Q: The target is the ISMbov1 transposase from Mycoplasmatota: MVGKYRKRTLKTQKSSLKNAIPIHQRPEEANNRTTEGHYELDTVIGKREDKYCLVTLLDRKSRRLYSVRSLKTSLAVKEALIKIIKNNALKIKTLTIDNGSENVLLHEVINQNNLYKCDTYCSYQKGSIENIHRHIRRYIAKGISMNKFSEEKIQIIINRINEYLLLISK

The starting minibinder is: QKYGISPEDMQRIFDGKVEAINILNSGDNEAALRQLDKVEREYAEAVAQMSPEQKRRYDAGMAELRALVSQ

Modelled complex:
Amino acid sequence: MVGKYRKRTLKTQKSSLKNAIPIHQRPEEANNRTTEGHYELDTVIGKREDKYCLVTLLDRKSRRLYSVRSLKTSLAVKEALIKIIKNNALKIKTLTIDNGSENVLLHEVINQNNLYKCDTYCSYQKGSIENIHRHIRRYIAKGISMNKFSEEKIQIIINRINEYLLLISK
Amino acid sequence: QKYGISPEDMQRIFDGKVEAINILNSGDNEAALRQLDKVEREYAEAVAQMSPEQKRRYDAGMAELRALVSQ
């Protein structure tokens, strides 16, 4: 929620991603990374004032990383997820998100029974995607404008990261 | 190691590709291309140790990077 005061505390309002299930109820196979199809979604920001960000989608087991350049709005993040799913013919068993306001429309893409959210202020609970963000940051340093990266350049960077991740996984 | 390139050499090749993209982002396409040439020269022996599947992925990836740098 941007720009509007609510009657309840900010903490309660942020946790009101009403269509997602708390992360502690996530299936064990997603938690222990034994089965493909359990994804983490996140966004990578360049500069705060940038028009664009990266929406990233990571399979917790296979470590396959998908990304598209996106505007930062909730509608754009929804469209980014749709594009990733369609372009890669993905079948998503579960999706884990943090409580960011840009994620409020993802229930329109992912059945709410398969949509999981981190505890408030606990985005680290996603875990895997933070390590992947370090690799992205080697190509797109923090503080460098995301606007400088065309979709083509971003896909090539993602391809390089996947090439590396696939080689180090067993 | 039975087959293929060591994890350490894979990391070094990955780092070399990162450097090429960073140079390209600074606006110096010719230096970025020279960096890719350097990666190919420096790691030619390590690449020769790759499995056929690894080599195919490596070749495709280098071709992608060279095309990007040459735009």
């Amino acid at each position: 929620m941007v720009g509007k005061y609510r009657k309840r505390t900010l903490k309660t309002q942020k946790s009101s991603l009403k269509n997602a299930i708390p992360i502690h109820q996530r299936p064990e196979e997603a938690n222990n990374r034994t089965t493909e199809g359990h994804y983490e979604l996140d966004t990578v920001i360049g500069k705060r004032e940038d028009k664009y960000c990266l929406v990233t989608l990571l399979d917790r087991k296979s470590r396959r990383l998908y990304s598209v350049r996106s505007l930062k709005t909730s509608l754009a993040v929804k469209e980014a997820l749709i594009k990733i799913i369609k372009n890669n013919a993905l079948k998503i068993k579960t999706l884990t998100i943090d409580n960011g306001s840009e994620n409020v429309l993802l229930h329109e893409v992912i059945n709410q029974n398969n949509l999981y959210k981190c505890d408030t202020y606990c985005s680290y609970q996603k875990g895997s995607i933070e390590n992947i963000h370090r690799h992205i940051r080697r190509y797109i340093a923090k503080g460098i404008s995301m606007n400088k990266f065309s979709e083509e350049k971003i896909q090539i960077i993602i391809n390089r990261i996947n090439e590396y991740l696939l080689l180090i996984s067993k | 190691q039975k087959y293929g390139i060591s994890p350490e050499d894979m990391q070094r090749i990955f780092d070399g590709k990162v450097e090429a993209i960073n140079i390209l982002n600074s606006g110096d396409n010719e230096a970025a291309l020279r960096q890719l040439d350097k990666v190919e020269r420096e790691y030619a022996e390590a690449v020769a140790q790759m499995s056929p599947e690894q080599k195919r992925r490596y070749d495709a990836g280098m071709a992608e990077l060279r095309a990007l740098v040459s735009q």

A: All structures and binding effects discussed here are computed predictions, not measurements.

Q: What does N25D, in the binder's first helix, do?

A: It ranks worse than the start, which remains the baseline. The model cannot place the binder reliably with either Asn25 or Asp25, so contacts offer no explanation.

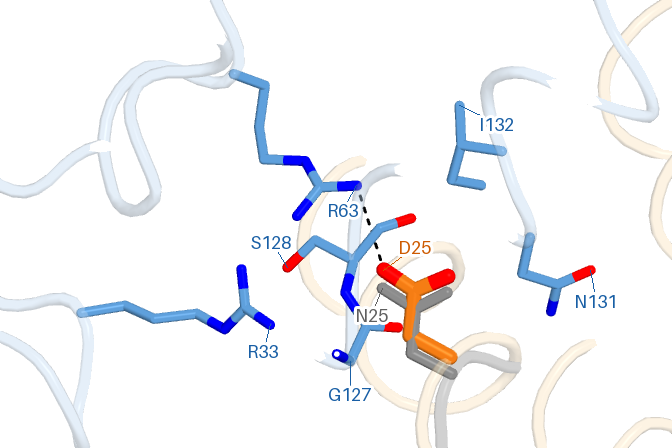
N25D near target Arg33, Arg63 and Asn131, with the old binder overlaid on the new pose, the old side chain gray, the new one orange and target residues blue. Dashes in these pictures mark polar contacts in a single prediction; the text counts only contacts that most of the models share.

Q: And Q11V, in the same helix?

A: Computed binding goes down. A polar amide gives way to a small hydrophobic branch, and the binder's placement stays uncertain.

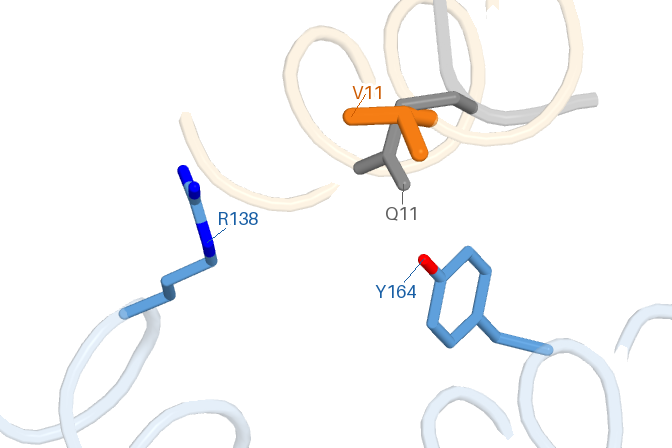
Q11V with target Arg138 and Tyr164.

Q: How does N25M fare?

A: It ranks about the same, so the baseline stands. The flexible, nonpolar Met25 rests against target Lys148 and Phe149, whereas Asn25 has no dependable placement, but this brings no predicted advantage.

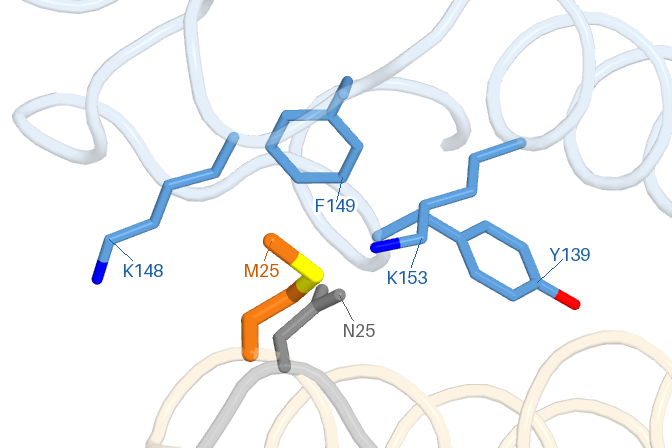
N25M with target Tyr139, Lys148, Phe149 and Lys153.

Q: What about N25H?

A: The calculation disfavors it. With histidine, as with asparagine, the complex is too uncertain to suggest why.

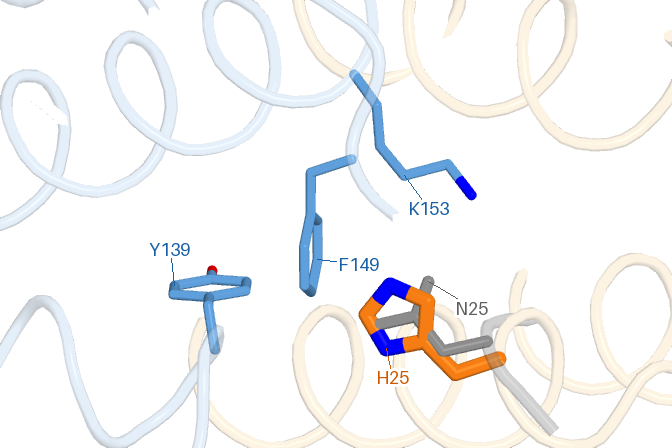
N25H with target Tyr139, Phe149 and Lys153.

Q: What happens with E64F, in the binder's third helix?

A: It gives a predicted loss. Trading an acid for an aromatic ring leaves the binding arrangement unresolved, with no trustworthy contacts to compare.

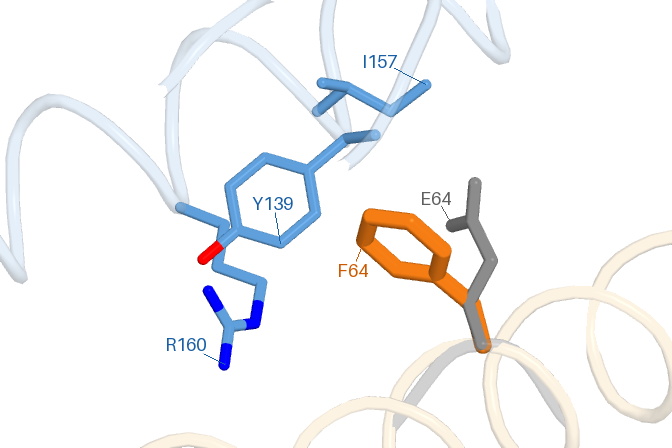
E64F near target Tyr139, Ile157 and Arg160, with the old binder overlaid on the new pose.

Q: And Q11I, back in the first helix?

A: This candidate ranks worse. Like valine, isoleucine removes the hydrogen-bonding amide of binder Gln11, but neither the candidate nor the baseline docks convincingly enough to show a cause.

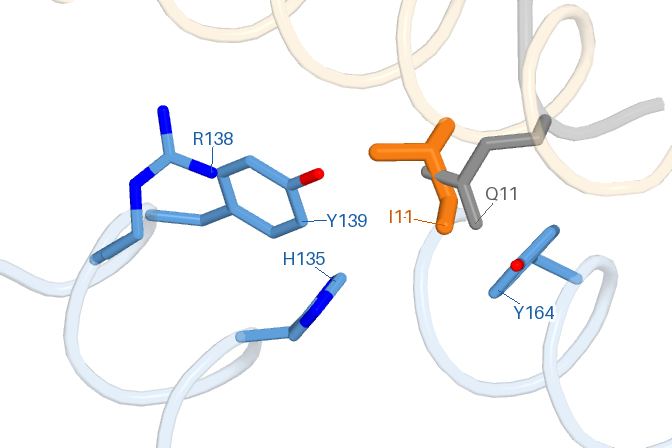
Q11I with target His135, Arg138, Tyr139 and Tyr164.

Q: What does R57I do in the third helix?

A: Computed binding goes up sharply, and this becomes the baseline. With Arg57 the binder has no settled position; with Ile57 it does, and the new side chain nestles against Leu166 and Leu167 on a target helix. Those leucines probably suit a compact hydrocarbon better than a long, charged side chain that is costly to shield from water.

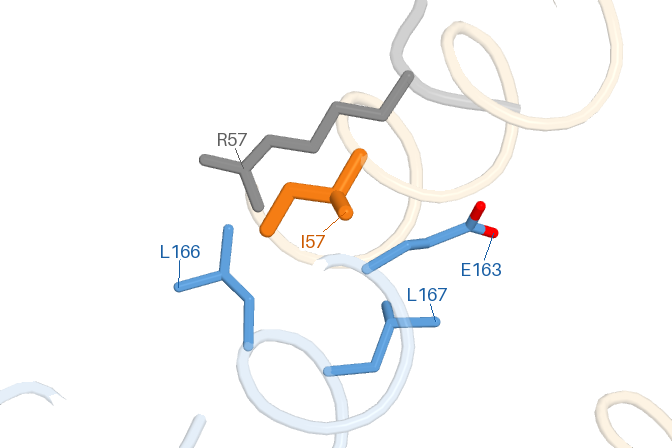
R57I with target Glu163, Leu166 and Leu167.

Q: With Ile57 in place, how about G61Y, a turn along that helix?

A: It is less likely to bind, by the model. Binder Gly61 only grazes target Arg160 and Glu163. Tyr61 lies against target Asn159 and Glu163, but binder Met10 loses contact with target Ile168. The bulky ring may shift the binder at the expense of hydrophobic packing elsewhere.

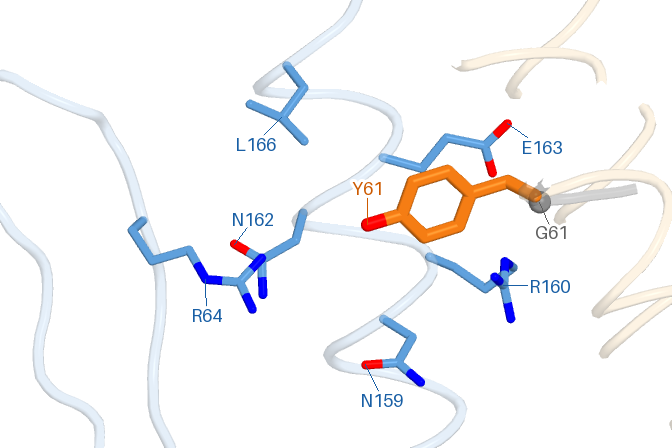
G61Y with target Asn159, Arg160 and Glu163.

Q: And E53Q, near the beginning of the third helix?

A: The result is a predicted loss. Binder Glu53 forms a salt bridge with Lys170, in a target loop, while neutral Gln53 holds no lasting contact. Neighboring binder Gln54 also loses its packing with that lysine and its hydrogen bond to the lysine's backbone. The negative charge seems to secure this end of the interface.

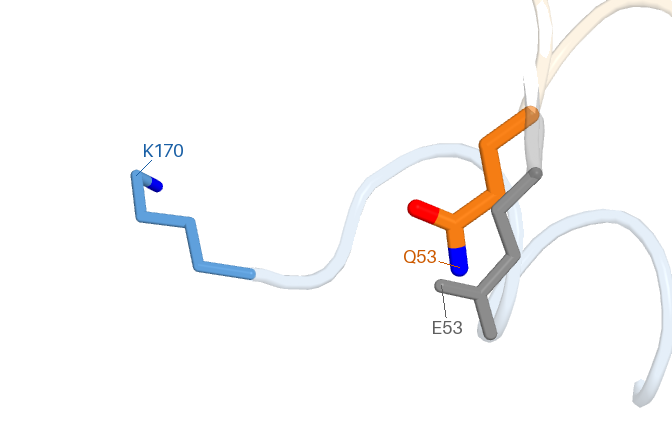
E53Q with target Lys170.

Q: What about reversing a charge with E64R?

A: It ranks worse. Binder Glu64 hydrogen-bonds to target Asn159 and forms a salt bridge with target Arg160. Arg64 keeps neither, merely brushing target Asn159 and Glu163, which suggests that an acid fits this spot better.

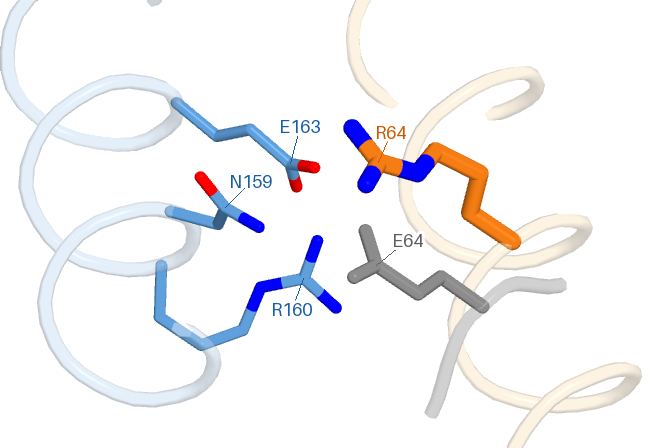
E64R with target Asn159, Arg160 and Glu163.

Q: How does F14V, in the first helix, compare?

A: It is favored by the calculation and joins R57I in the baseline. Binder Phe14 sits against target Arg138, Tyr139 and Tyr164; Val14 keeps both tyrosines and meets Arg160 instead of Arg138. Binder Gln11 now reaches target Arg138, and both it and binder Asp15 gain hydrogen bonds to target Tyr139.

In exchange, binder Gln11 loses its hydrogen bond to target Tyr164, binder Ile21 leaves target Tyr139, and binder Gln54 loses its bond to the backbone of target Lys170. The smaller side chain may let its polar neighbors settle around Tyr139, outweighing those costs.

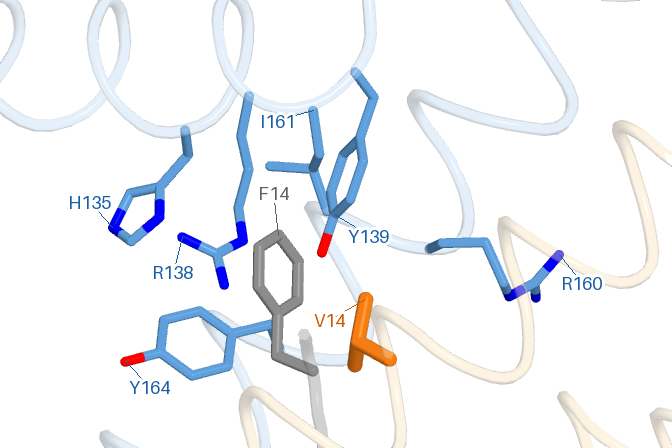
F14V with target Arg138, Tyr139, Arg160 and Tyr164.

Q: What does Q54L do in the third helix?

A: Computed binding goes down steeply. Binder Gln54 lies against target Leu167 and Lys170 and hydrogen-bonds to the Leu167 backbone. With Leu54, the model can no longer position the binder reliably. A leucine side chain cannot make that bond, so the replacement plausibly removes an anchor.

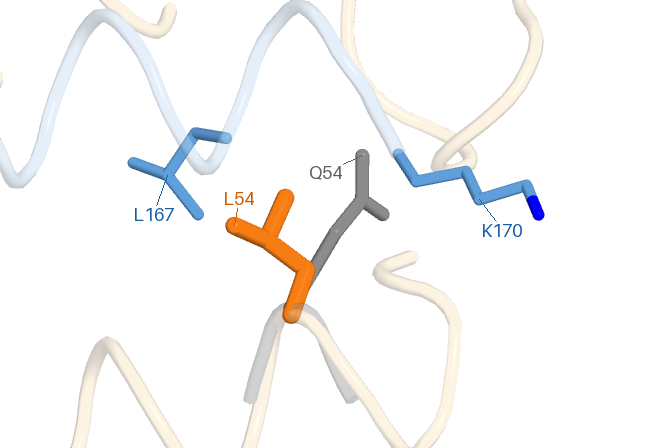
Q54L near target Leu167 and Lys170, with the variant overlaid on the earlier design's pose.

Q: And N25D, applied to the current baseline?

A: It brings a predicted gain and is carried forward. Binder Asn25 already touches target Lys153; the similarly shaped Asp25 keeps that contact and adds a salt bridge. The same replacement ranks worse in the starting design, so the charge probably helps only once the rest of the interface holds it beside the lysine.

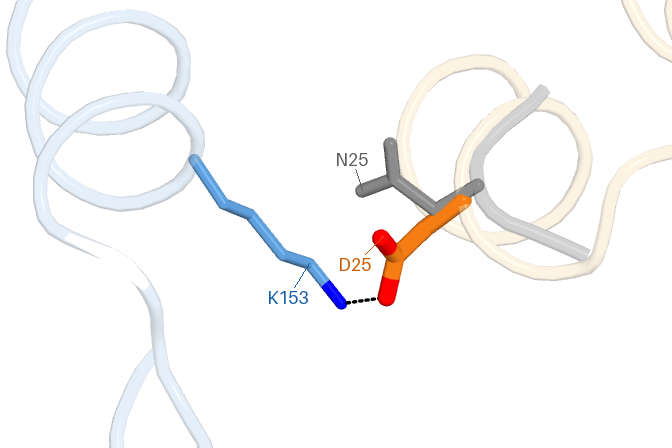
N25D with target Lys153.

Q: What about I21V, a turn earlier in the first helix?

A: Computed binding is essentially unchanged, and the baseline keeps Ile21. That isoleucine contacts target Lys153, Ile156, Ile157 and Arg160, whereas the shorter valine reaches only Lys153 and Ile156. Binder Asp15 also stops resting against target Tyr139. The contacts do not explain why these losses matter so little.

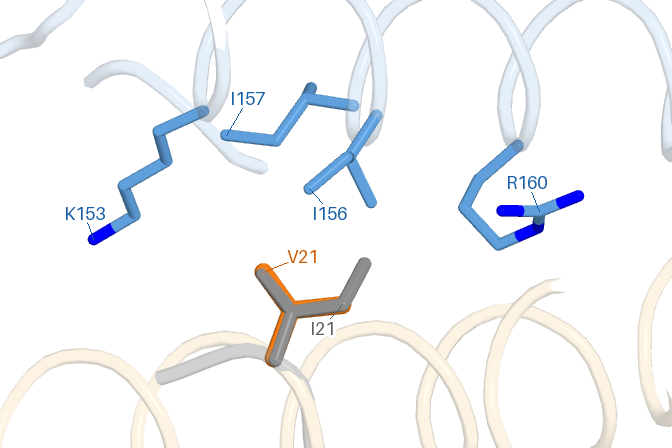
I21V with target Lys153, Ile156, Ile157 and Arg160.

Q: How does E64S fare in the third helix?

A: It ranks far worse. Binder Ser64 makes no persistent contact, giving up the glutamate's links to target Asn159 and Arg160. Binder Lys17 and Ile57 lose their packing against target Glu163, and Lys17 ends up near the likewise positive target Arg160. A new backbone hydrogen bond between binder Asp15 and target Tyr139 apparently cannot offset the missing salt bridge and the possible repulsion.

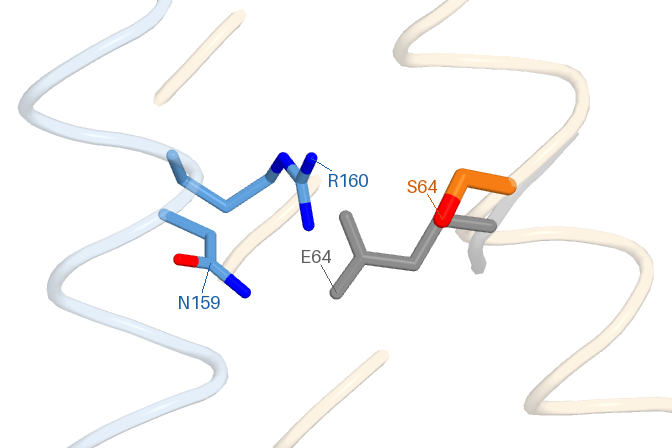
E64S with target Asn159 and Arg160.

Q: Which candidate ranks best overall?

A: R57I/F14V/N25D, which ranks far better than the start and has a confidently predicted interface. Its sequence is: QKYGISPEDMQRIVDGKVEAINILDSGDNEAALRQLDKVEREYAEAVAQMSPEQKRIYDAGMAELRALVSQ

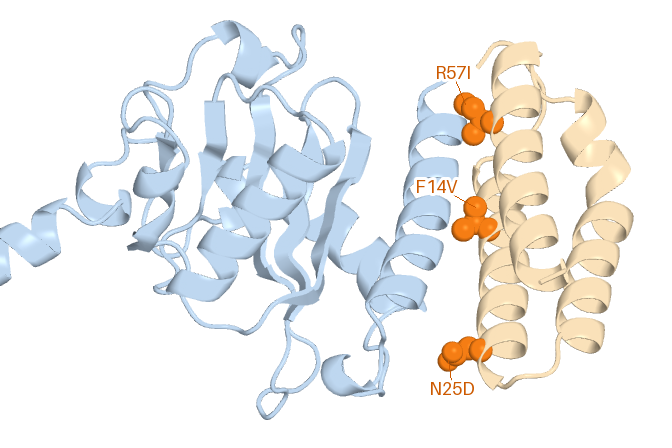
The whole final complex, with the target pale blue, the binder pale orange and the R57I/F14V/N25D side chains as orange spheres.

Q: What does this target want from a binder?

A: The predictions favor moderately sized hydrophobic side chains on the binder's first and third helices. Ile57, against target Leu166 and Leu167, brings the largest predicted gain, and valine is preferred over phenylalanine at binder position 14, beside target Tyr139 and Tyr164. Binder position 21 accepts isoleucine or valine. Binder Met10, Val18, Leu65 and Leu68 extend the modelled packing, though no candidate tests them.

Around that core, the calculation favors matched polar partners: acids at binder positions 53 and 64 for target Lys170 and Arg160, glutamine at 54 for the backbone of target Leu167 and, once the binder is seated, aspartate at 25 for target Lys153. Binder Gln11 and Asp15 supply hydrogen bonds to target Tyr139.

By the model, the binder replacements most worth avoiding are leucine at 54 and serine at 64. Also disfavored are phenylalanine or arginine at 64, neutral glutamine at 53, bulky tyrosine at 61 and, at least in the starting design, valine or isoleucine at 11 and histidine at 25.